# Nanobody design against a DUF982 protein

The target was a DUF982 domain-containing protein from the Rhizobium/Agrobacterium group. Its binding site was a mostly helical surface that included a short loop.

Target sequence: MLLFNQPIFLDRGRYVQEIATLEDALDFLEEWPENKRDLAYETVASACLKAYAGVFPQDAAEAAFRKFARRNGILTSGDLLPLLSRRTHGHNVGGR

Starting nanobody (VHH) sequence: EVQLVESGGGLVQAGGSLRLSCVASGINIENNMMAWYRQPPGNERDWVATIFGTDEFYADSVKGRFTVSRDNAKNTLYLQMNSLEPEDTATYYCWDFSGGIWGQGTLVTVSS

Co-folded model of the target and the binder:
């Protein structure tokens, strides 16, 4: 398991998905709609695959995945998790 | 068609400096994730440095000595190599993540 330095949180509308590992990122990318696989997708997919193969640094792949999520409007702040933990118990971080 | 052409390699004494260039054609490298790799004689290609937007990443062995940069007007990626060591001897390659291509490489030889 190749842990990211900081988990990346994705707004999926009804819930927040946590991407904590390189494997999580690759699983997410595998499900990305084929008709949306532009050059930005190819960049992040290649970076994550090379990092998984051990020929590219994981922190650079993590940065690439975070930028991909931001570009696609699904990146959400990890700051919500501490606030939600103080008010609600559990890992179910709802999108609103 | 997309092409990457590396240049600037050569023979340099230990402690010296070189600047490598990678000129891209057929693709605009502005904001692209790009990397430098190197292949020491008889070894596999090793990652050296990456630039992606304002983010720069370096292998531990080159931190503080090498700087990756780009000139968008010239569509050119650079690697400034200072305080060169004999262990830096390798063929240096440019890589573009969006196009998935390598350049032809430029040889750097660092003599003791």

Nothing was measured at the bench: all structures and effects on binding were computed. Numbering runs sequentially along each chain and follows no antibody scheme.

On the target, one helical stretch supplied L39, E42, T43, S46, A47 and K50, the loop supplied V55, F56 and P57, and another helical stretch supplied D59, A60, A63, A64 and K67. The starting binder surrounded target F56 with M33, W47, T50 and F97. Its CDR3 lay against the first stretch and its CDR2 against the second.

1. The F52W change enlarged a CDR2 ring that rested on target A64 and K67, at a residue that also made a backbone hydrogen bond to K67. Once it was made, the binder was predicted to grip more loosely than the parent sequence. Tryptophan kept both neighbours but lost the hydrogen bond, perhaps because the larger ring sat differently.

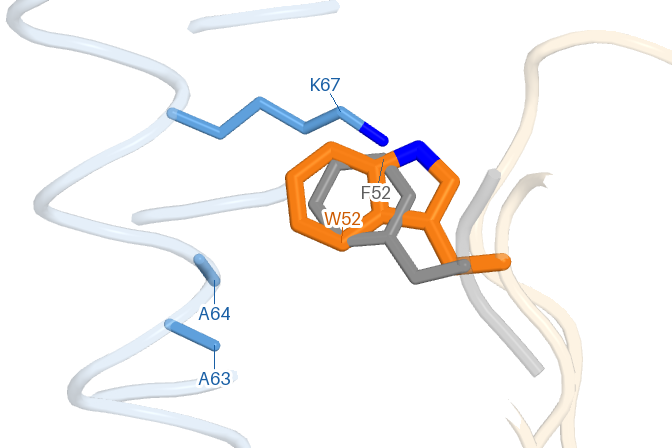
F52W beside target A63, A64 and K67, with the old side chain gray, the new one orange and target residues blue. Dashes in these pictures mark polar contacts in a single prediction; only those that persist from model to model count as bonds in the text.

2. F57L put leucine in place of a CDR2 ring lying across target D59, A60 and A63. It appeared to leave predicted affinity far lower. The mutant could not be placed reliably on the target; a branched side chain may have been a poor substitute for a flat ring against this helix.

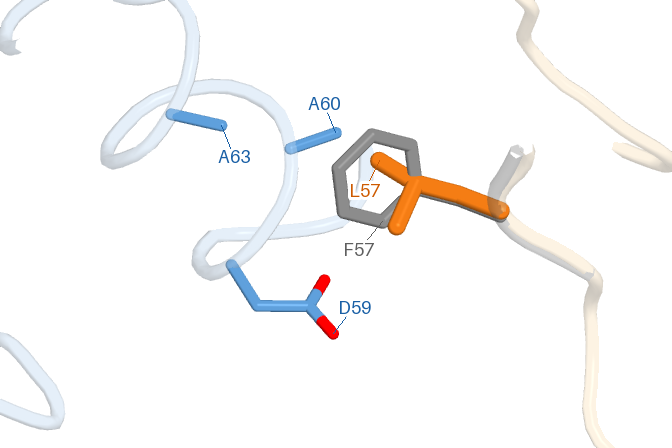
F57L laid onto the earlier design's pose, with target D59, A60 and A63.

3. Through T50Y, the binder was modified at a small CDR2 residue touching target F56, and its computed affinity fell sharply. No dependable complex emerged. Tyrosine was probably too large for the space beside F56.

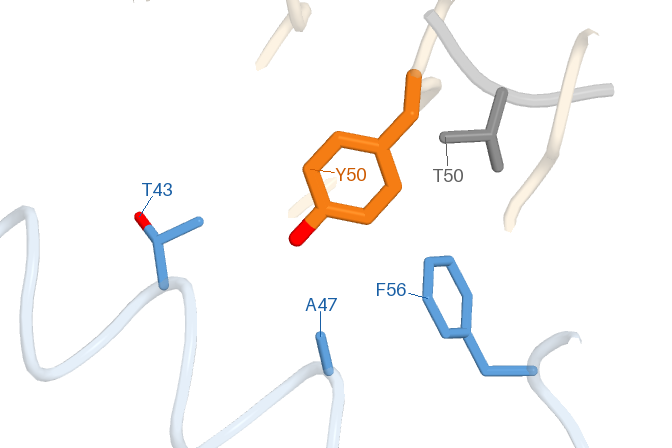
T50Y with target T43, A47 and F56.

4. W95D exchanged a CDR3 tryptophan, which leaned on target K50, for aspartate. In predicted binding, the mutant was severely impaired. Its position on the target was uncertain. An acid near a lysine can look attractive, but the cost of partly burying a charge may have outweighed any pairing.

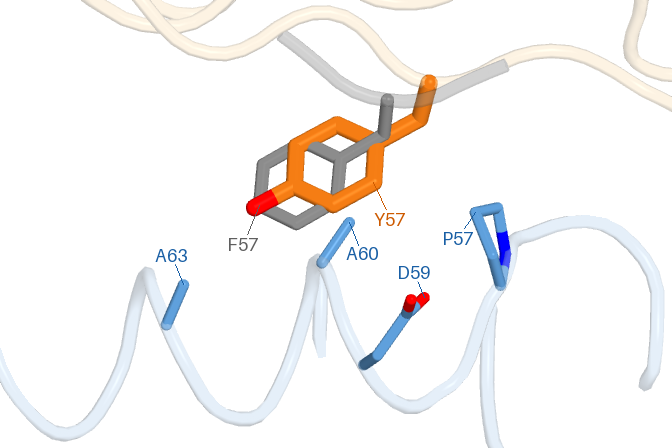

F57Y with target P57, D59, A60 and A63.5\. F57Y, tried just before W95D and on the same parent sequence, added a hydroxyl to the ring covering target D59, A60 and A63. With this change, the binder was expected to grip about as tightly as before. Tyrosine still covered D59 and A60, though not A63, suggesting that the ring mattered more than its tip. Neither F57Y nor W95D was kept, and the starting design remained the parent sequence.



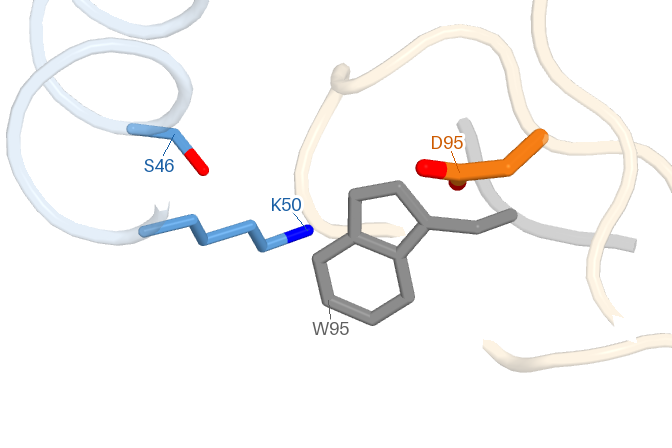
W95D with target S46 and K50.

6. F97V shrank a CDR3 residue that contacted target T43, S46, A47, K50 and F56. It seemed to leave modelled affinity higher, and the mutant became the parent sequence. Valine gave up K50, kept the other contacts and gained a backbone hydrogen bond to S46, while binder S98 settled against target L39 and T43. The smaller side chain probably let CDR3 approach the helix more closely.

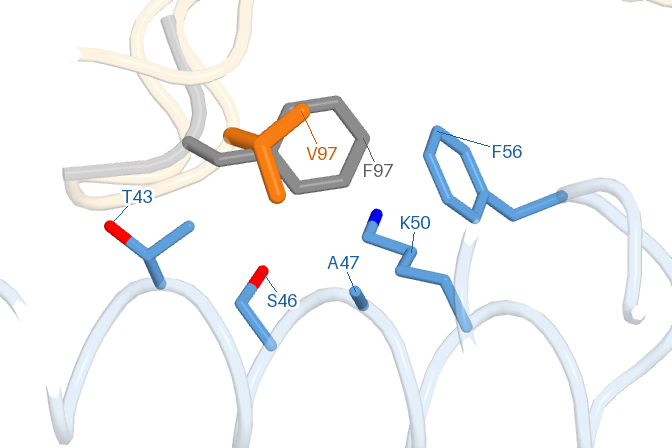
F97V among target T43, S46, A47, K50 and F56.

7. The new parent sequence was modified through F52W, at the residue touching target A64 and hydrogen-bonded through the backbone to K67. Predicted affinity fell steeply. Tryptophan again packed against both without the hydrogen bond, and binder S98 lost target L39, hinting that extra bulk in CDR2 disturbed the fit as far away as CDR3.

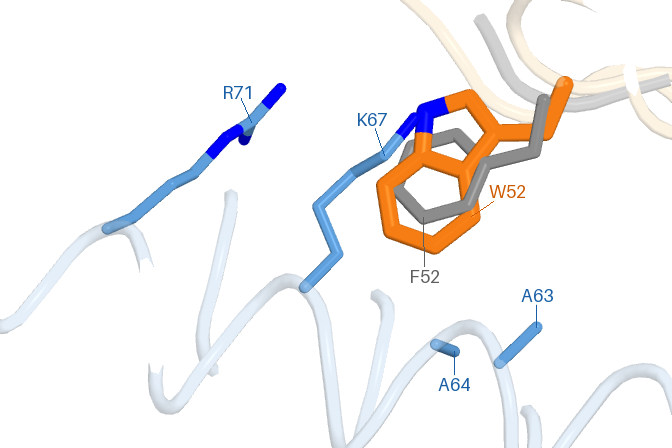
F52W with target A63, A64, K67 and R71.

8. S98L replaced the CDR3 serine lying against target L39 and T43. As far as computed binding went, the mutant was badly impaired. No trustworthy arrangement was found, so the cause was unclear, although leucine may have crowded the loop away from the helix.

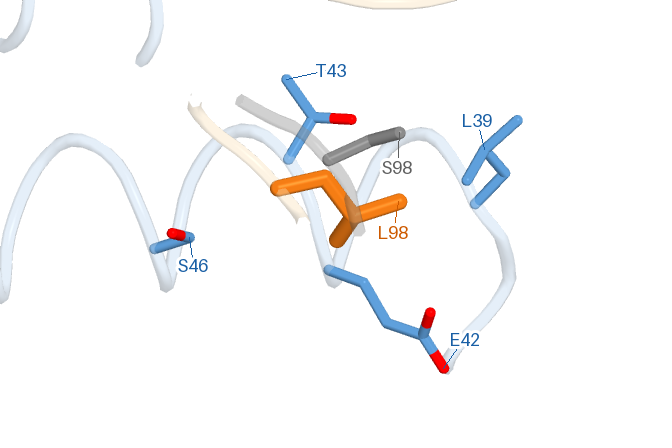
S98L near target L39, E42, T43 and S46.

9. M33L altered a CDR1 methionine that reached target T43, F56, A60 and A64. Once leucine was in place, the binder was predicted to hold far more loosely than the parent sequence. It retained T43 and F56 but lost both alanines. Methionine's longer, unbranched chain was apparently better able to span the two helical stretches.

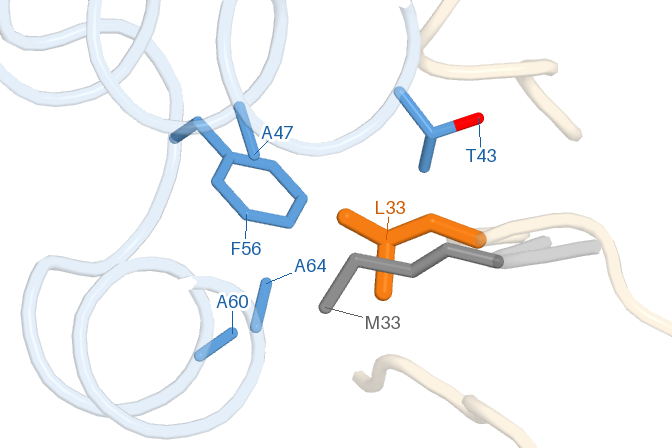
M33L with target T43, A47, F56, A60 and A64.

10. G53E gave an acidic side chain to a CDR2 glycine that only grazed target K67. It appeared to leave predicted affinity about where it was, and was not carried forward. Glutamate packed against K67 and formed a salt bridge, a gain perhaps cancelled by the cost of desolvating and ordering the side chains.

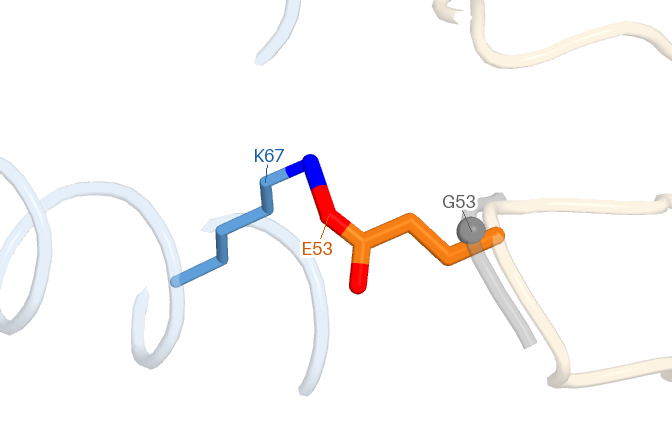
G53E beside target K67.

11. Through T50P/F52W/S98L, the binder was modified where T50 met target F56, F52 met A64 and K67, and S98 met L39 and T43. Computed affinity dropped a long way. The binder shifted: P50 touched F56, P57 and A60, W52 added T43 and kept the backbone hydrogen bond to K67, and L98 moved to E42. Binder M33 lost A60 and A64. F52W and S98L had each fared badly alone and were the likely culprits, leaving the effect of proline unresolved.

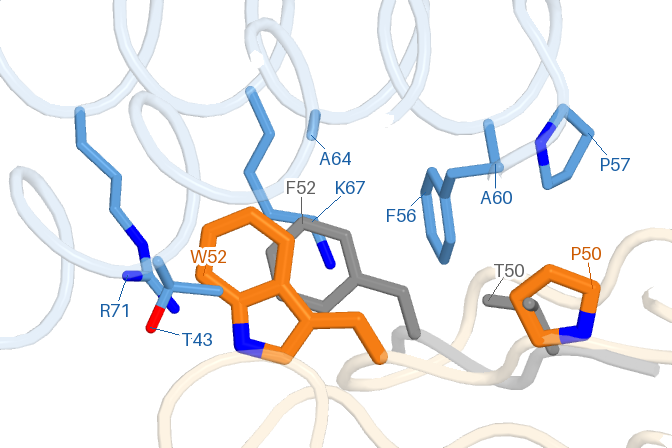
F52W and T50P with target T43, F56, P57, A60, A64 and K67.

12. D55N neutralised the CDR2 aspartate that formed a salt bridge with target K67. In modelled binding, the mutant was impaired. Asparagine lost the bridge and merely brushed A63. Because the two side chains are nearly the same size, the missing charge was the likely cause.

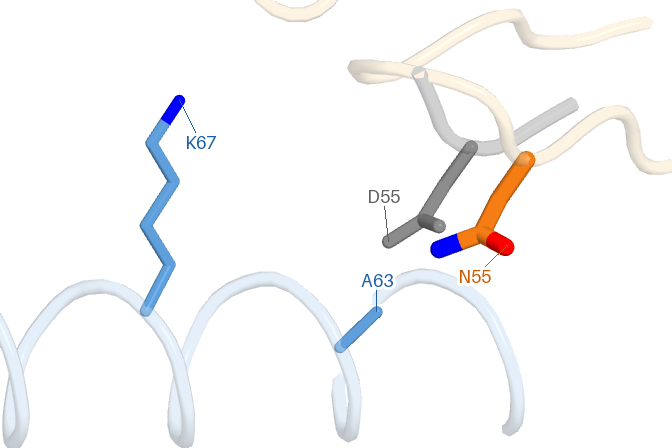
D55N with target A63 and K67.

13. F52Y/G53L/F57G reworked CDR2, where F52 lay on target A64 and K67, G53 skimmed K67, and F57 covered D59, A60 and A63. With these changes, the binder was expected to grip much more loosely than the parent sequence. It found no convincing position on the target. Removing the F57 ring was a plausible cause, but the effects could not be separated.

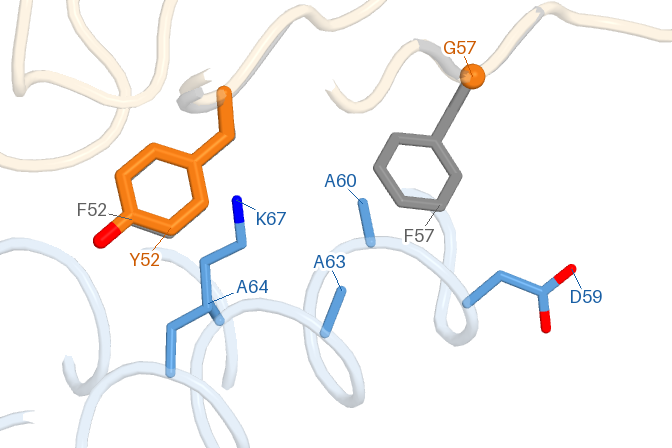
F52Y and F57G laid onto the earlier design's pose, with target D59, A60, A63, A64 and K67.

14. N32Y/A35V/W95M changed CDR1 residues that scarcely reached target L39 and F56, respectively, along with the CDR3 tryptophan then resting on K50 and F56. Together they seemed to leave predicted affinity higher, and all three entered the parent sequence. Y32 packed against L39 and V35 against F56, whereas M95 made no lasting contact. The backbone hydrogen bond of binder V97 moved from target S46 to K50, binder Y37 lost its bond to the V55 backbone, and S98 left L39. Better hydrophobic packing by CDR1 may have outweighed the losses, though no single change could be credited.

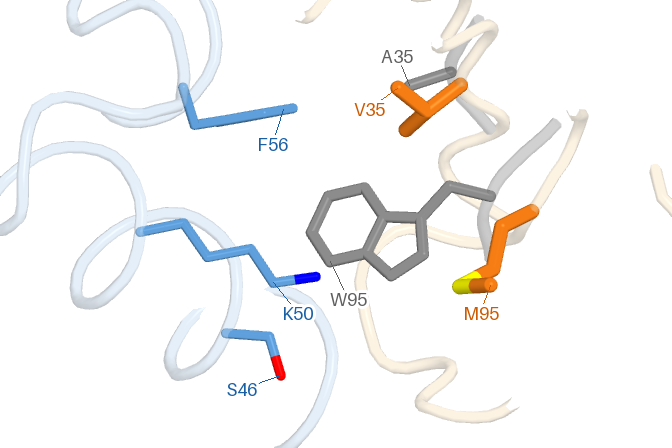
W95M and A35V with target S46, K50 and F56.

15. Through F57T, the binder received a small polar residue in place of the ring over target D59, A60 and A63, and its computed affinity fell heavily. The complex could not be modelled with confidence. Threonine presumably offered too little surface to cover the alanine patch.

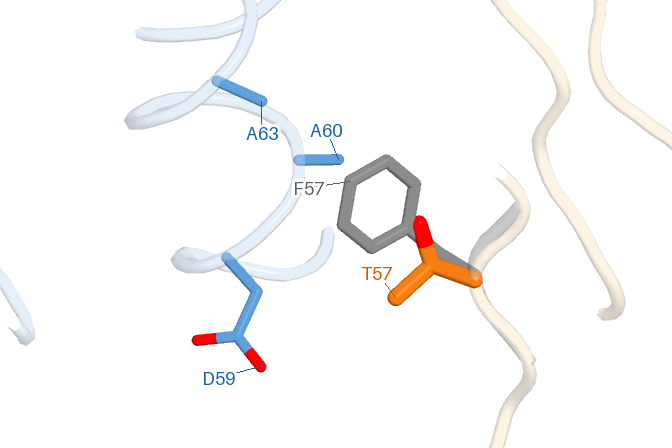
F57T laid onto the earlier design's pose, with target D59, A60 and A63.

16. F52W was made where the phenylalanine now touched target T43 as well as A64 and K67, still with its backbone hydrogen bond. In predicted binding, the mutant was greatly impaired. Tryptophan kept the packing but lost the bond, and binder M33 came away from A60 and A64. The larger ring may have propped the neighbouring surfaces apart.

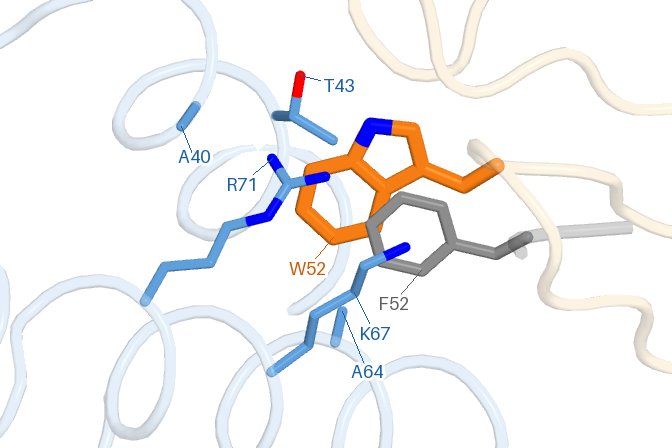
F52W with target A40, T43, A64, K67 and R71.

17. F57L replaced the ring on target D59, A60 and A63 in the current parent sequence. Once it was made, the binder was predicted to grip far more loosely. Leucine reached only A60, supporting the idea that this patch needed the breadth of an aromatic ring as well as hydrophobicity.

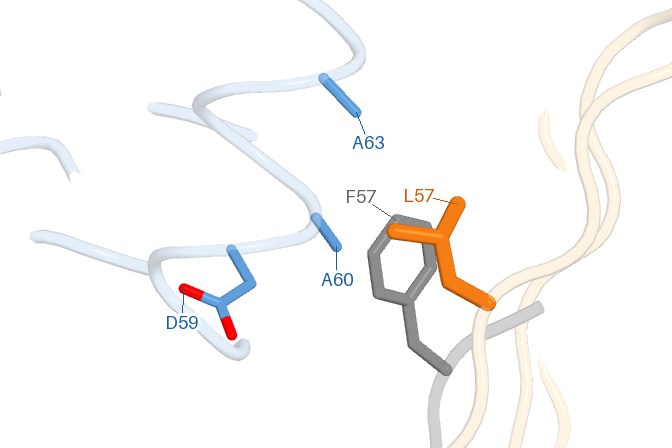
F57L with target D59, A60 and A63.

18. T50P replaced a CDR2 threonine that by then made only glancing contact with target F56. It appeared to leave modelled affinity higher, and was kept. Proline packed against F56, P57 and A60, its compact nonpolar ring probably filling a space too tight for tyrosine. Binder M33 lost T43 and A64, and F52 lost its backbone hydrogen bond to K67, so loss of that bond alone was unlikely to explain the F52W results.

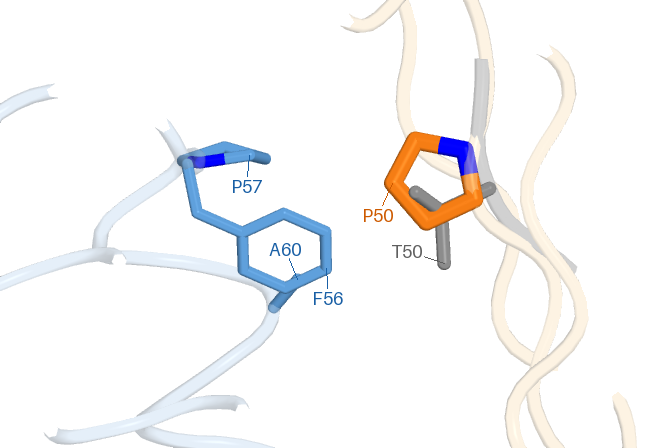
T50P with target F56, P57 and A60.

The best design carried N32Y/A35V/T50P/W95M/F97V. It had a confidently modelled interface and was predicted to bind far better than the starting nanobody.

Final sequence: EVQLVESGGGLVQAGGSLRLSCVASGINIENYMMVWYRQPPGNERDWVAPIFGTDEFYADSVKGRFTVSRDNAKNTLYLQMNSLEPEDTATYYCMDVSGGIWGQGTLVTVSS

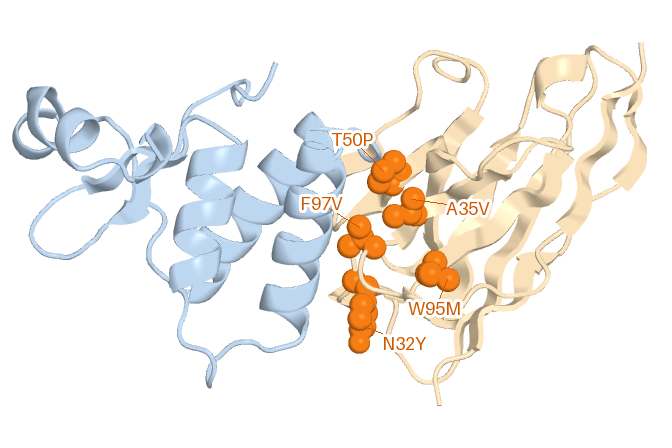
The whole final complex, with the target pale blue, the binder pale orange and side chains that differ from the start as orange spheres.

The predictions favored a close hydrophobic fit around target F56, supplied by binder M33, V35, W47, P50 and V97. Methionine was preferred to leucine at 33, proline to threonine or tyrosine at 50, and valine to phenylalanine at 97. Along the target helix from D59 to K67, they favored aromatic rings of the right size: phenylalanine at binder position 52, and phenylalanine or tyrosine at 57. Binder Y32 covered target L39, although Y32, V35 and M95 were only assessed together.

Charge gave mixed returns. Aspartate was preferred to asparagine at binder position 55, though its salt bridge was not among the final contacts, and an added acid at 53 brought no predicted gain. The changes to avoid, by these predictions, were tryptophan at 52, tyrosine at 50, leucine at 33 or 98, aspartate at 95, and any loss of the ring at 57.